Student: The target is an anti-sigma factor antagonist from Fusobacteriota, possibly one domain of it: MLEKEIVNNRVIVSIDMDFTIQEARELKREMKIWEAEDIINVVLDMSRVKYIDSSAIGVLVTLLKYTKKQNGSLKLYSVGDDVMRILKLVNLVSFFDITDKLE

The starting design is a 74-residue minibinder: SPSGASPERRAEVKALLREHSSKVLKLLGSITKEIKEKNAGKSTDEILDIIDEEFKKVFPVDEPVQDEIMALLN

Backbone model:
């Protein structure tokens, strides 16, 4: 279950422990709501994420394209070493705004 | 029974999914590397579009793990 905080046109989504098919499907459902509500800036709080898989990678690309199409942003906040290793393995690090600071 | 799976069986399923996801992640890595090399002169947005299109052919975003699970059950 994803926790969300929405302020204006930005959402902060907190992902707990594993970012796999359940979280990916939930994020895809949320994007439909965000599109209808003009939420264009997404922050994924990854501080508690220890593992991501191929389904998570797929939805991250989808989220990135969504925010770019809307002239918004996607930020990956507080990415740990294990997740960073997977992002490097898939050669996608350069596409993401990875930060330890919000605002 | 609809009462759900035991903790042990959930752990077993997760281990299998992680093993196969590792193989898929390596494939995705080789695909993205090839695309970035072949399209080095293009914009980041153009390269991302190409990557997304190739991911949809190889690993459908909507049901990626479900397809992997079904392949394992064969």
């Amino acid at each position: 279950m994803l926790e969300k905080e929405i302020v204006n046109n930005r959402v902060i989504v907190s992902i707990d422990m594993d970012f796999t098919i359940q979280e990916a499907r939930e994020l895809k459902r949320e994007m439909k709501i965000w599109e209808a509500e003009d939420i264009i800036n997404v922050v994924l709080d990854m501080s508690r994420v220890k593992y991501i898989d191929s389904s998570a990678i797929g939805v991250l690309v989808t989220l990135l394209k969504y925010t770019k199409k809307q002239n918004g942003s996607l930020k990956l906040y507080s990415v740990g070493d294990d997740v960073m290793r997977i992002l490097k393995l898939v050669n996608l690090v350069s596409f993401f705004d990875i930060t330890d600071k919000l605002e | 029974s609809p009462s759900g799976a035991s903790p042990e069986r959930r752990a077993e399923v997760k281990a299998l999914l992680r093993e196969h996801s590792s193989k898929v992640l390596k494939l995705l890595g080789s695909i993205t590397k090839e695309i970035k090399e072949k399209n080095a002169g293009k914009s980041t947005d153009e390269i991302l579009d190409i990557i997304d299109e190739e991911f949809k052919k190889v690993f459908p975003v909507d049901e990626p793990v479900q397809d992997e699970i079904m392949a394992l059950l064969n």

Where do they meet?

Tutor: Binder helix 1 lies along the target's Ser54, Ile86, Val90 and Asn91. Helix 2 covers the target's Val61, Leu64 and Phe95, with salt bridges to Lys65 and Lys68. All structures and outcomes here come from computer prediction, not from measurement. Each mutant is compared with the reference, the best design so far.

Student: What do V61M and E63D do?

Tutor: They are predicted to stabilize the complex. In helix 2, Met61 reaches target Lys28, whereas the shorter valine had no steady partner. Asp63 gives up the glutamate's slight contact with that lysine. Either replacement could be responsible, and both enter the reference.

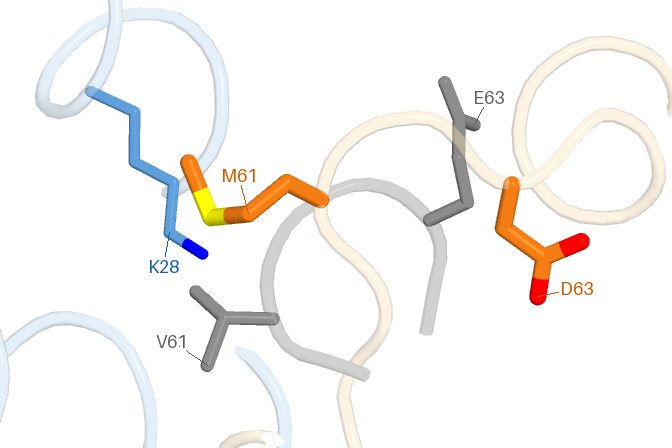
V61M and E63D near target Lys28, with old side chains gray, new ones orange and target residues blue. Here and below, any dashes link polar atoms that lie close in one sampled model; the description keeps to bonds found in a majority of the models.

Student: And K36V with M70L?

Tutor: Predicted binding is unchanged, so the reference stays. Val36 keeps contact with target Phe95 but loses the lysine's hydrogen bond to the target's Asn91 backbone. Leu70 meets the same target residues as methionine: Ile21, Gln22 and Arg25.

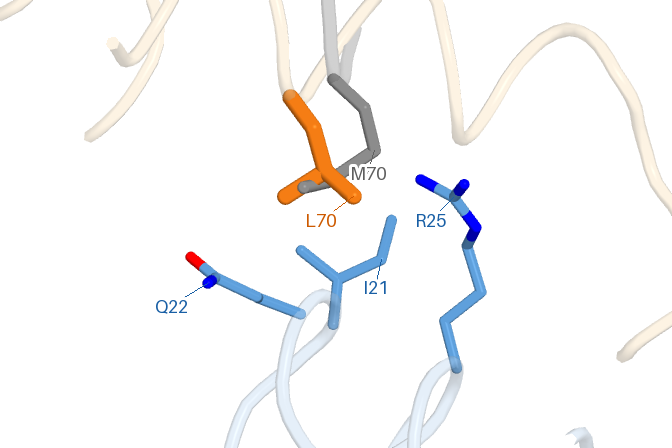
M70L beside target Ile21, Gln22 and Arg25.

Student: What about I47R and D52A?

Tutor: The pair is predicted to be neutral and is not kept. Arg47 only grazes target Phe95, which isoleucine rested against, and Ala52 loses the salt bridge to target Lys65. Binder Thr32 gains contacts, which may compensate.

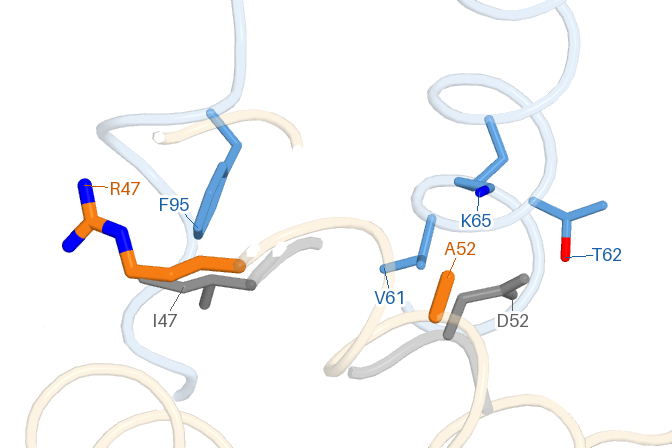
D52A and I47R with target Val61, Lys65 and Phe95.

Student: How do L25F, D45F and M70P fare?

Tutor: Predicted stability stays level, and the reference stands. Phe25 retains the target's Ile86 and Val90 and adds Ile57 and Leu89. However, Phe45 cannot form the salt bridge to target Lys68, and Pro70 loses methionine's contacts. Gains and losses may cancel.

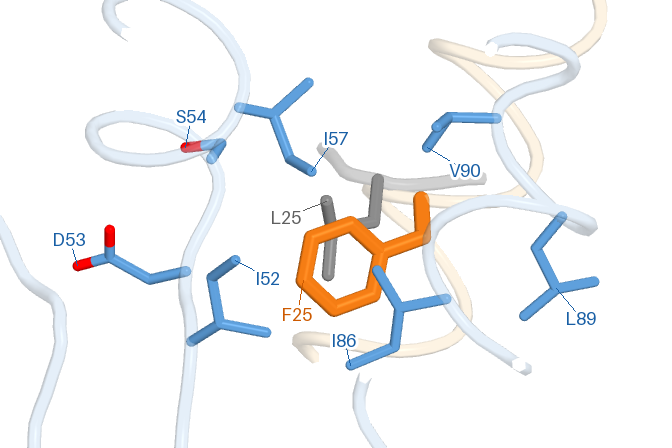
L25F among target Ile57, Ile86, Leu89 and Val90.

Student: D49Q and F55Y?

Tutor: They leave predicted binding where it was, and neither is adopted. Gln49 turns a salt bridge with target Lys65 into a hydrogen bond, while Tyr55 lies against target Val61 and Leu92 as phenylalanine did. Both preserve much of the old chemistry.

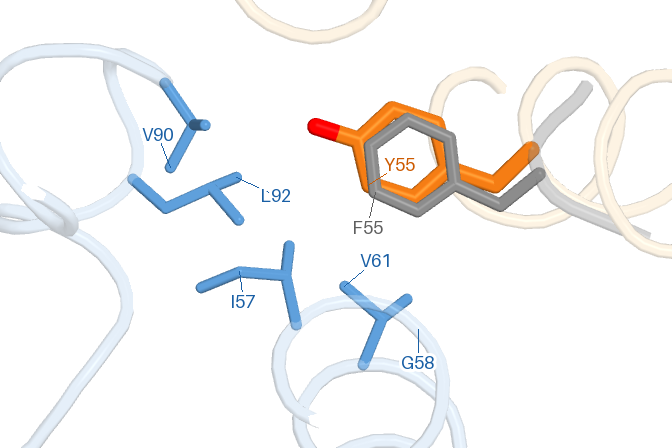
F55Y near target Val61 and Leu92.

Student: What happens with S21I, K36G and Q66K?

Tutor: This mutant is predicted to destabilize the complex and is dropped. Ile21 has no hydroxyl to replace serine's hydrogen bond to the target's Ser54 backbone. Gly36 loses target Asn91 and Phe95, and Lys66 leaves target Ile21. Any of these losses could matter.

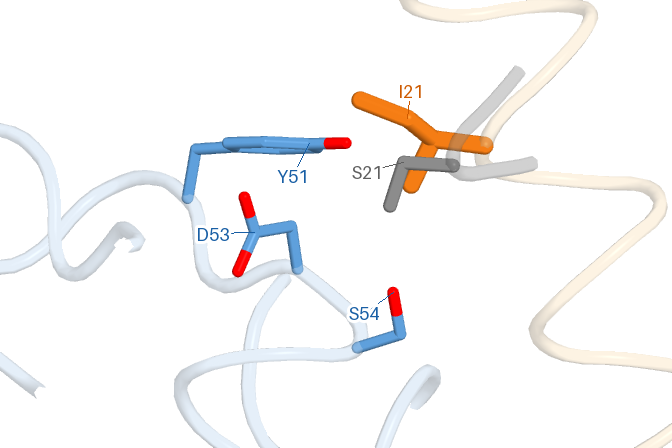
S21I beside target Tyr51, Asp53 and Ser54.

Student: And T44Q with L48F?

Tutor: Predicted binding is improved, and both join the reference. Gln44 touches target Phe95, as threonine did. Phe48 keeps leucine's contacts with target Leu64, Lys65, Lys68 and Phe95 and also reaches Val61. The larger ring plausibly fills this hydrophobic patch better, though its effect is not isolated.

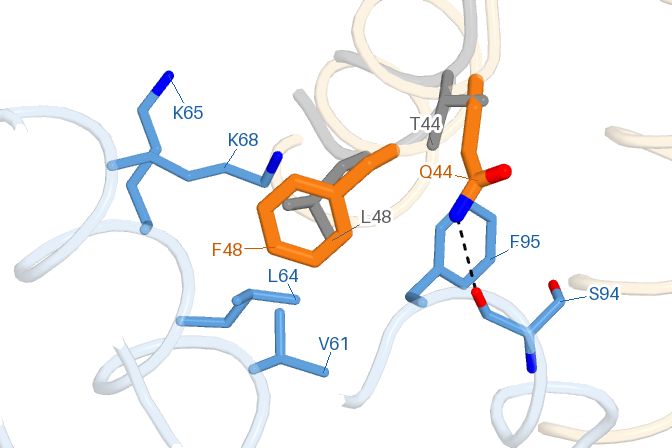
L48F and T44Q with target Val61, Leu64, Lys65, Lys68 and Phe95.

Student: What about S21Y and F48E?

Tutor: They are predicted to destabilize the complex severely, and are rejected. The mutant cannot be placed reliably on the target, so its contacts are unknown. Glu48 would put a charge against hydrophobic residues, and Tyr21 would put a bulky ring where serine bonds to target Ser54.

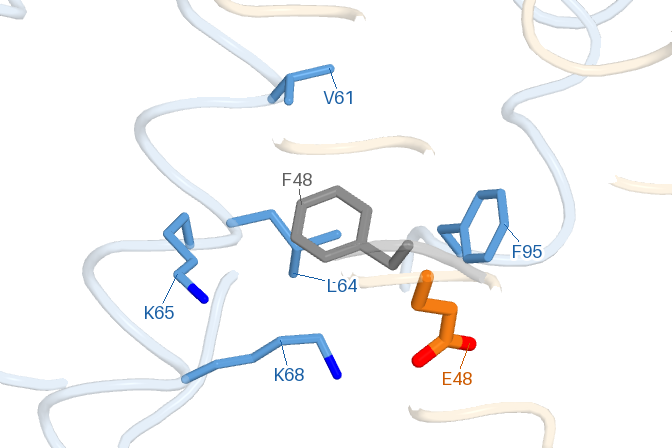
F48E laid onto the earlier pose, with target Val61, Leu64, Lys65, Lys68 and Phe95.

Student: T32V alone?

Tutor: No real change in binding is predicted, so threonine stays. Its hydrogen bonds to target Asn91 and the Val90 backbone give way to valine's contacts with target Asn91 and Leu92. A nonpolar side chain of similar shape apparently serves equally well.

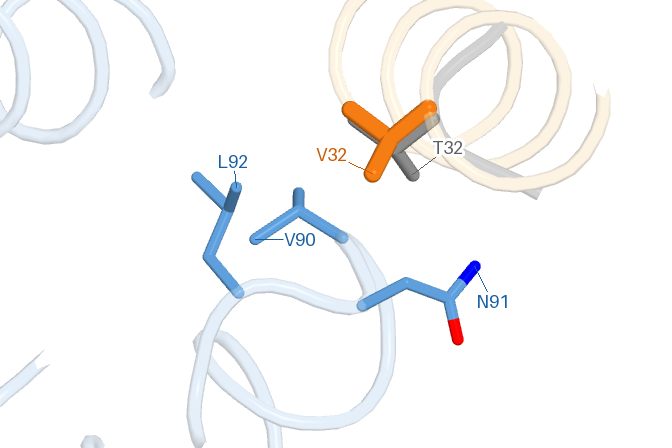
T32V beside target Val90, Asn91 and Leu92.

Student: And Q66T?

Tutor: Predicted binding is again unchanged, and glutamine remains. Thr66 touches target Ile21 and Arg25, where the reference's glutamine has no steady partner. An added contact need not bring a predicted gain.

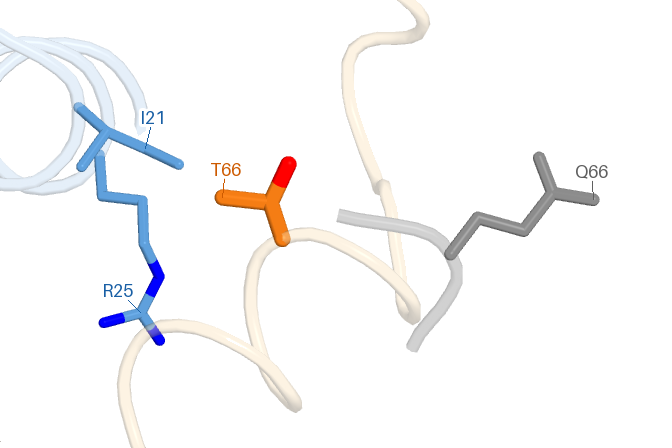
Q66T near target Ile21 and Arg25.

Student: What do V24I and D52L do?

Tutor: Predicted binding is reduced, so both are discarded. Ile24 meets target Ser54 as valine did, while Leu52 keeps target Lys65 but loses Val61. Binder Leu25 and Phe55 also lose hydrophobic contacts. Since the earlier Ala52 mutant was tolerated, poor fit seems likelier than lost charge alone.

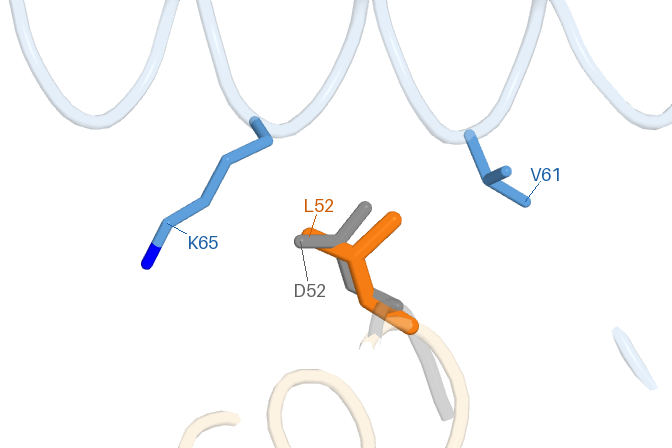
D52L beside target Val61 and Lys65.

Student: How about R18L, S21R and D45W?

Tutor: The complex is predicted to be less stable, and the reference holds. Leu18 loses target Tyr51, and Arg21 takes up that contact while giving up serine's bond to target Ser54. Trp45 lies against target Lys65 and Lys68 without aspartate's salt bridge. Binder Val24 and Leu25 also leave target Ser54, suggesting that helix 1 sits differently.

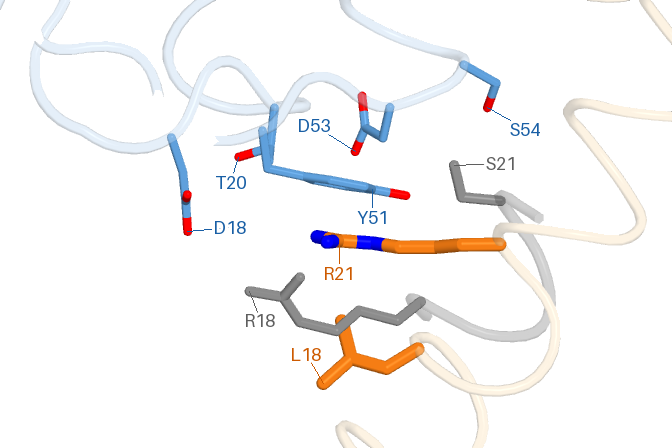
S21R and R18L near target Asp18, Tyr51 and Ser54.

Student: R18V, F48L and E68D?

Tutor: Together they reduce predicted binding and are set aside. Val18 hardly reaches arginine's partner, target Tyr51, and Leu48 loses target Val61. Binder position 68 has no steady contact either way. This fits a preference for Phe48, although binder Ser21 also loses its bond to target Ser54.

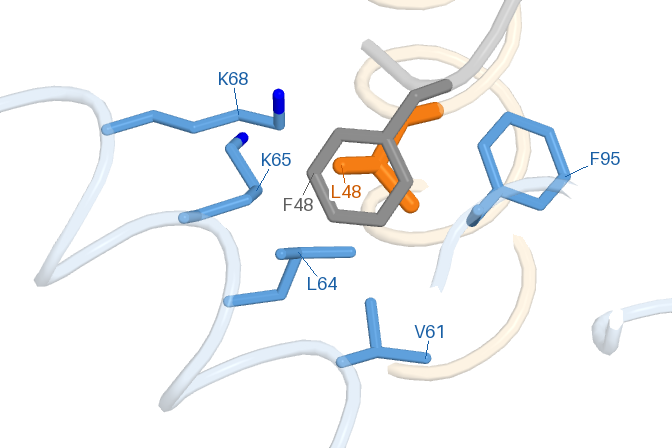
F48L with target Val61, Leu64, Lys65, Lys68 and Phe95.

Student: What about F59M?

Tutor: Its predicted effect is neutral, leaving the reference as it is. Methionine keeps the ring's contact with target Ser54 and loses Gly58, so an aromatic residue seems optional here.

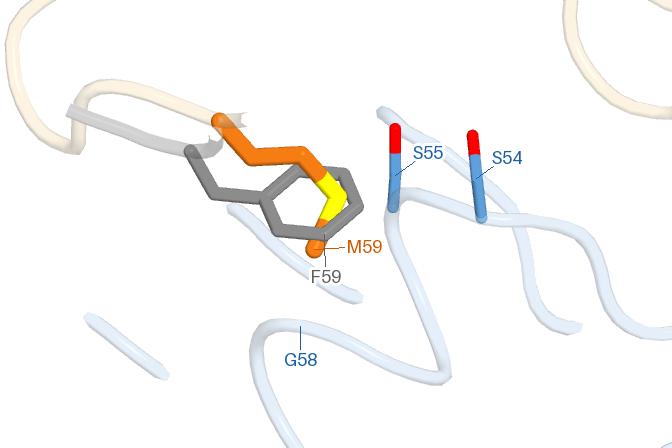
F59M beside target Ser54, Ser55 and Gly58.

Student: And S21A with F55I?

Tutor: They are predicted to destabilize the complex and are not retained. Ala21 lacks the hydroxyl that bonds to target Ser54, and Ile55 keeps target Val61 but loses Leu92. This mutant alone cannot separate the two effects.

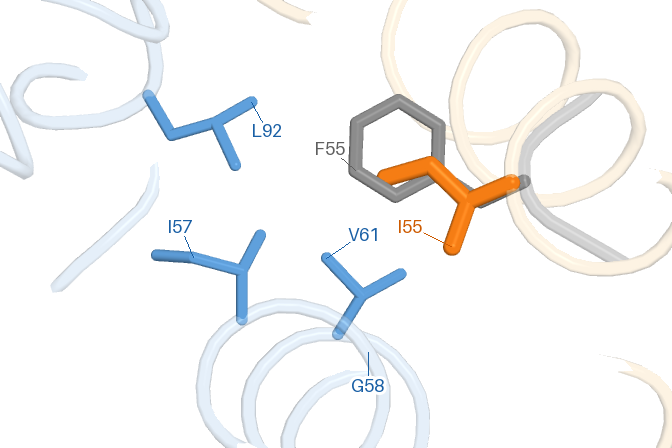
F55I near target Val61 and Leu92.

Student: What comes of L28Y, F59M and M70L?

Tutor: Predicted binding is improved, making this the reference. In helix 1, Tyr28 rests against target Ile57 and Val90, which leucine only brushed. Neither Met59 nor Leu70 has a steady contact. Both appeared in neutral mutants, so tyrosine filling this hydrophobic space is the likeliest explanation, though it is never tried alone.

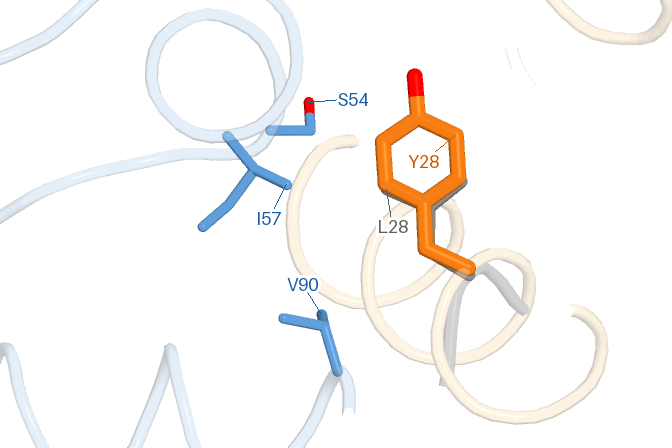
L28Y with target Ser54, Ile57 and Val90.

Student: D62A?

Tutor: It is predicted to stabilize the complex and is carried forward. Aspartate's salt bridge to target Arg25 disappears, and alanine makes no steady contact, so the local contacts do not explain the gain. Elsewhere, binder Tyr28 gains target Ser54, and binder Phe55 regains target Leu92. Alanine favors helices and may help the binder settle.

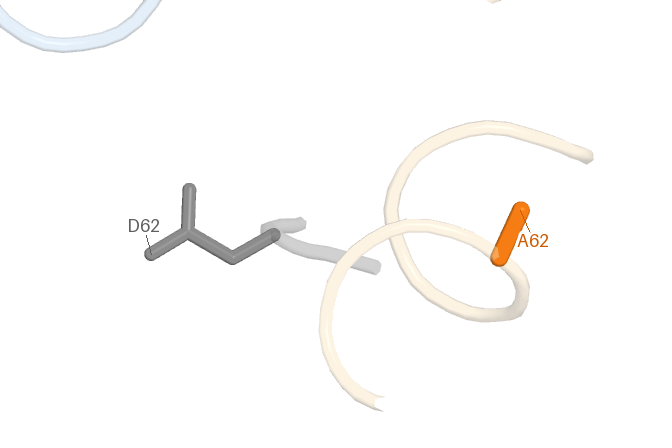
D62A, with no target residue close enough to be drawn.

Student: What about S21N and F55I?

Tutor: Predicted binding holds steady, so the reference is retained. Asn21 preserves the hydrogen bond to the target's Ser54 backbone and adds one to its side chain. Ile55 loses target Leu92 and only skims Val61. The contrast with S21A plus F55I suggests that hydrogen bonding at position 21 matters, although the references differ.

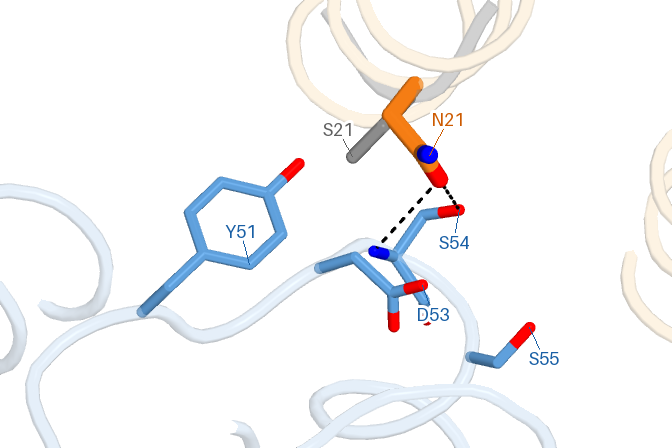
S21N beside target Asp53 and Ser54.

Student: And S21Y with F48L?

Tutor: Predicted binding is sharply reduced, and the mutant is rejected. Tyr21 lies against target Ile21 and Asp53, bonding to target Ser54 through backbone instead of a serine hydroxyl. Leu48 keeps all the ring's partners, while binder Leu25 and Tyr28 lose hydrophobic contacts. Both severe losses include Tyr21, suggesting that its bulk unsettles helix 1, but both also remove Phe48.

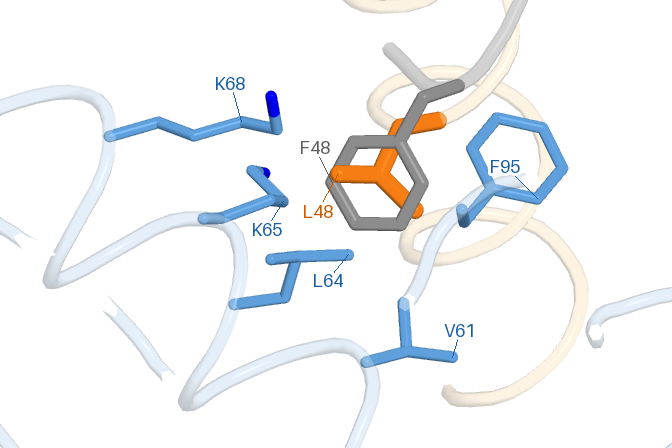
F48L against target Val61, Leu64, Lys65, Lys68 and Phe95.

Student: Which design is best overall?

Tutor: The one with L28Y, T44Q, L48F, F59M, V61M, D62A, E63D and M70L. It has a confidently modelled interface and far better predicted binding than the start: SPSGASPERRAEVKALLREHSSKVLKLYGSITKEIKEKNAGKSQDEIFDIIDEEFKKVMPMADPVQDEILALLN

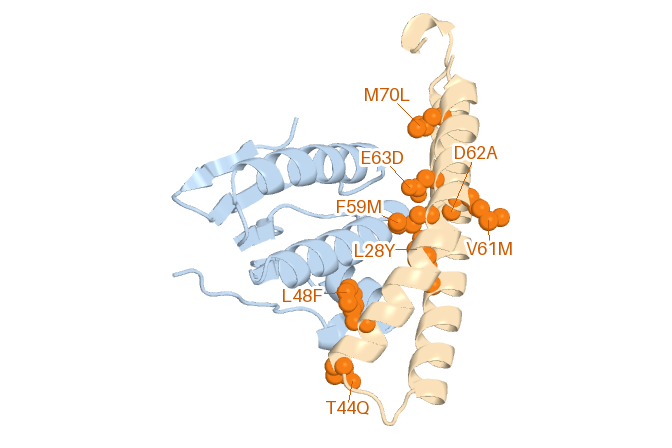
The final complex, target pale blue and binder pale orange, with side chains that differ from the start as orange spheres.

Student: So what does this target want from a binder?

Tutor: The predictions favor large hydrophobic side chains on two patches: binder Leu25 and Tyr28 around target Ile57 and Val90, and binder Phe48, flanked by Ile51 and Phe55, across target Val61, Leu64, Leu92 and Phe95. They favor a small hydrogen-bonding residue, serine or asparagine, at binder position 21 facing target Ser54, and alanine over aspartate at 62.

Binder Asp45 and Asp49 pair with target Lys68 and Lys65, and binder Thr32 and Lys36 bond to the target's loop around Asn91, but each can be replaced in some mutant without a predicted loss. The predictions argue against bulky or nonpolar residues at 21, and against leucine or glutamate in place of Phe48, although those warnings all come from combined replacements.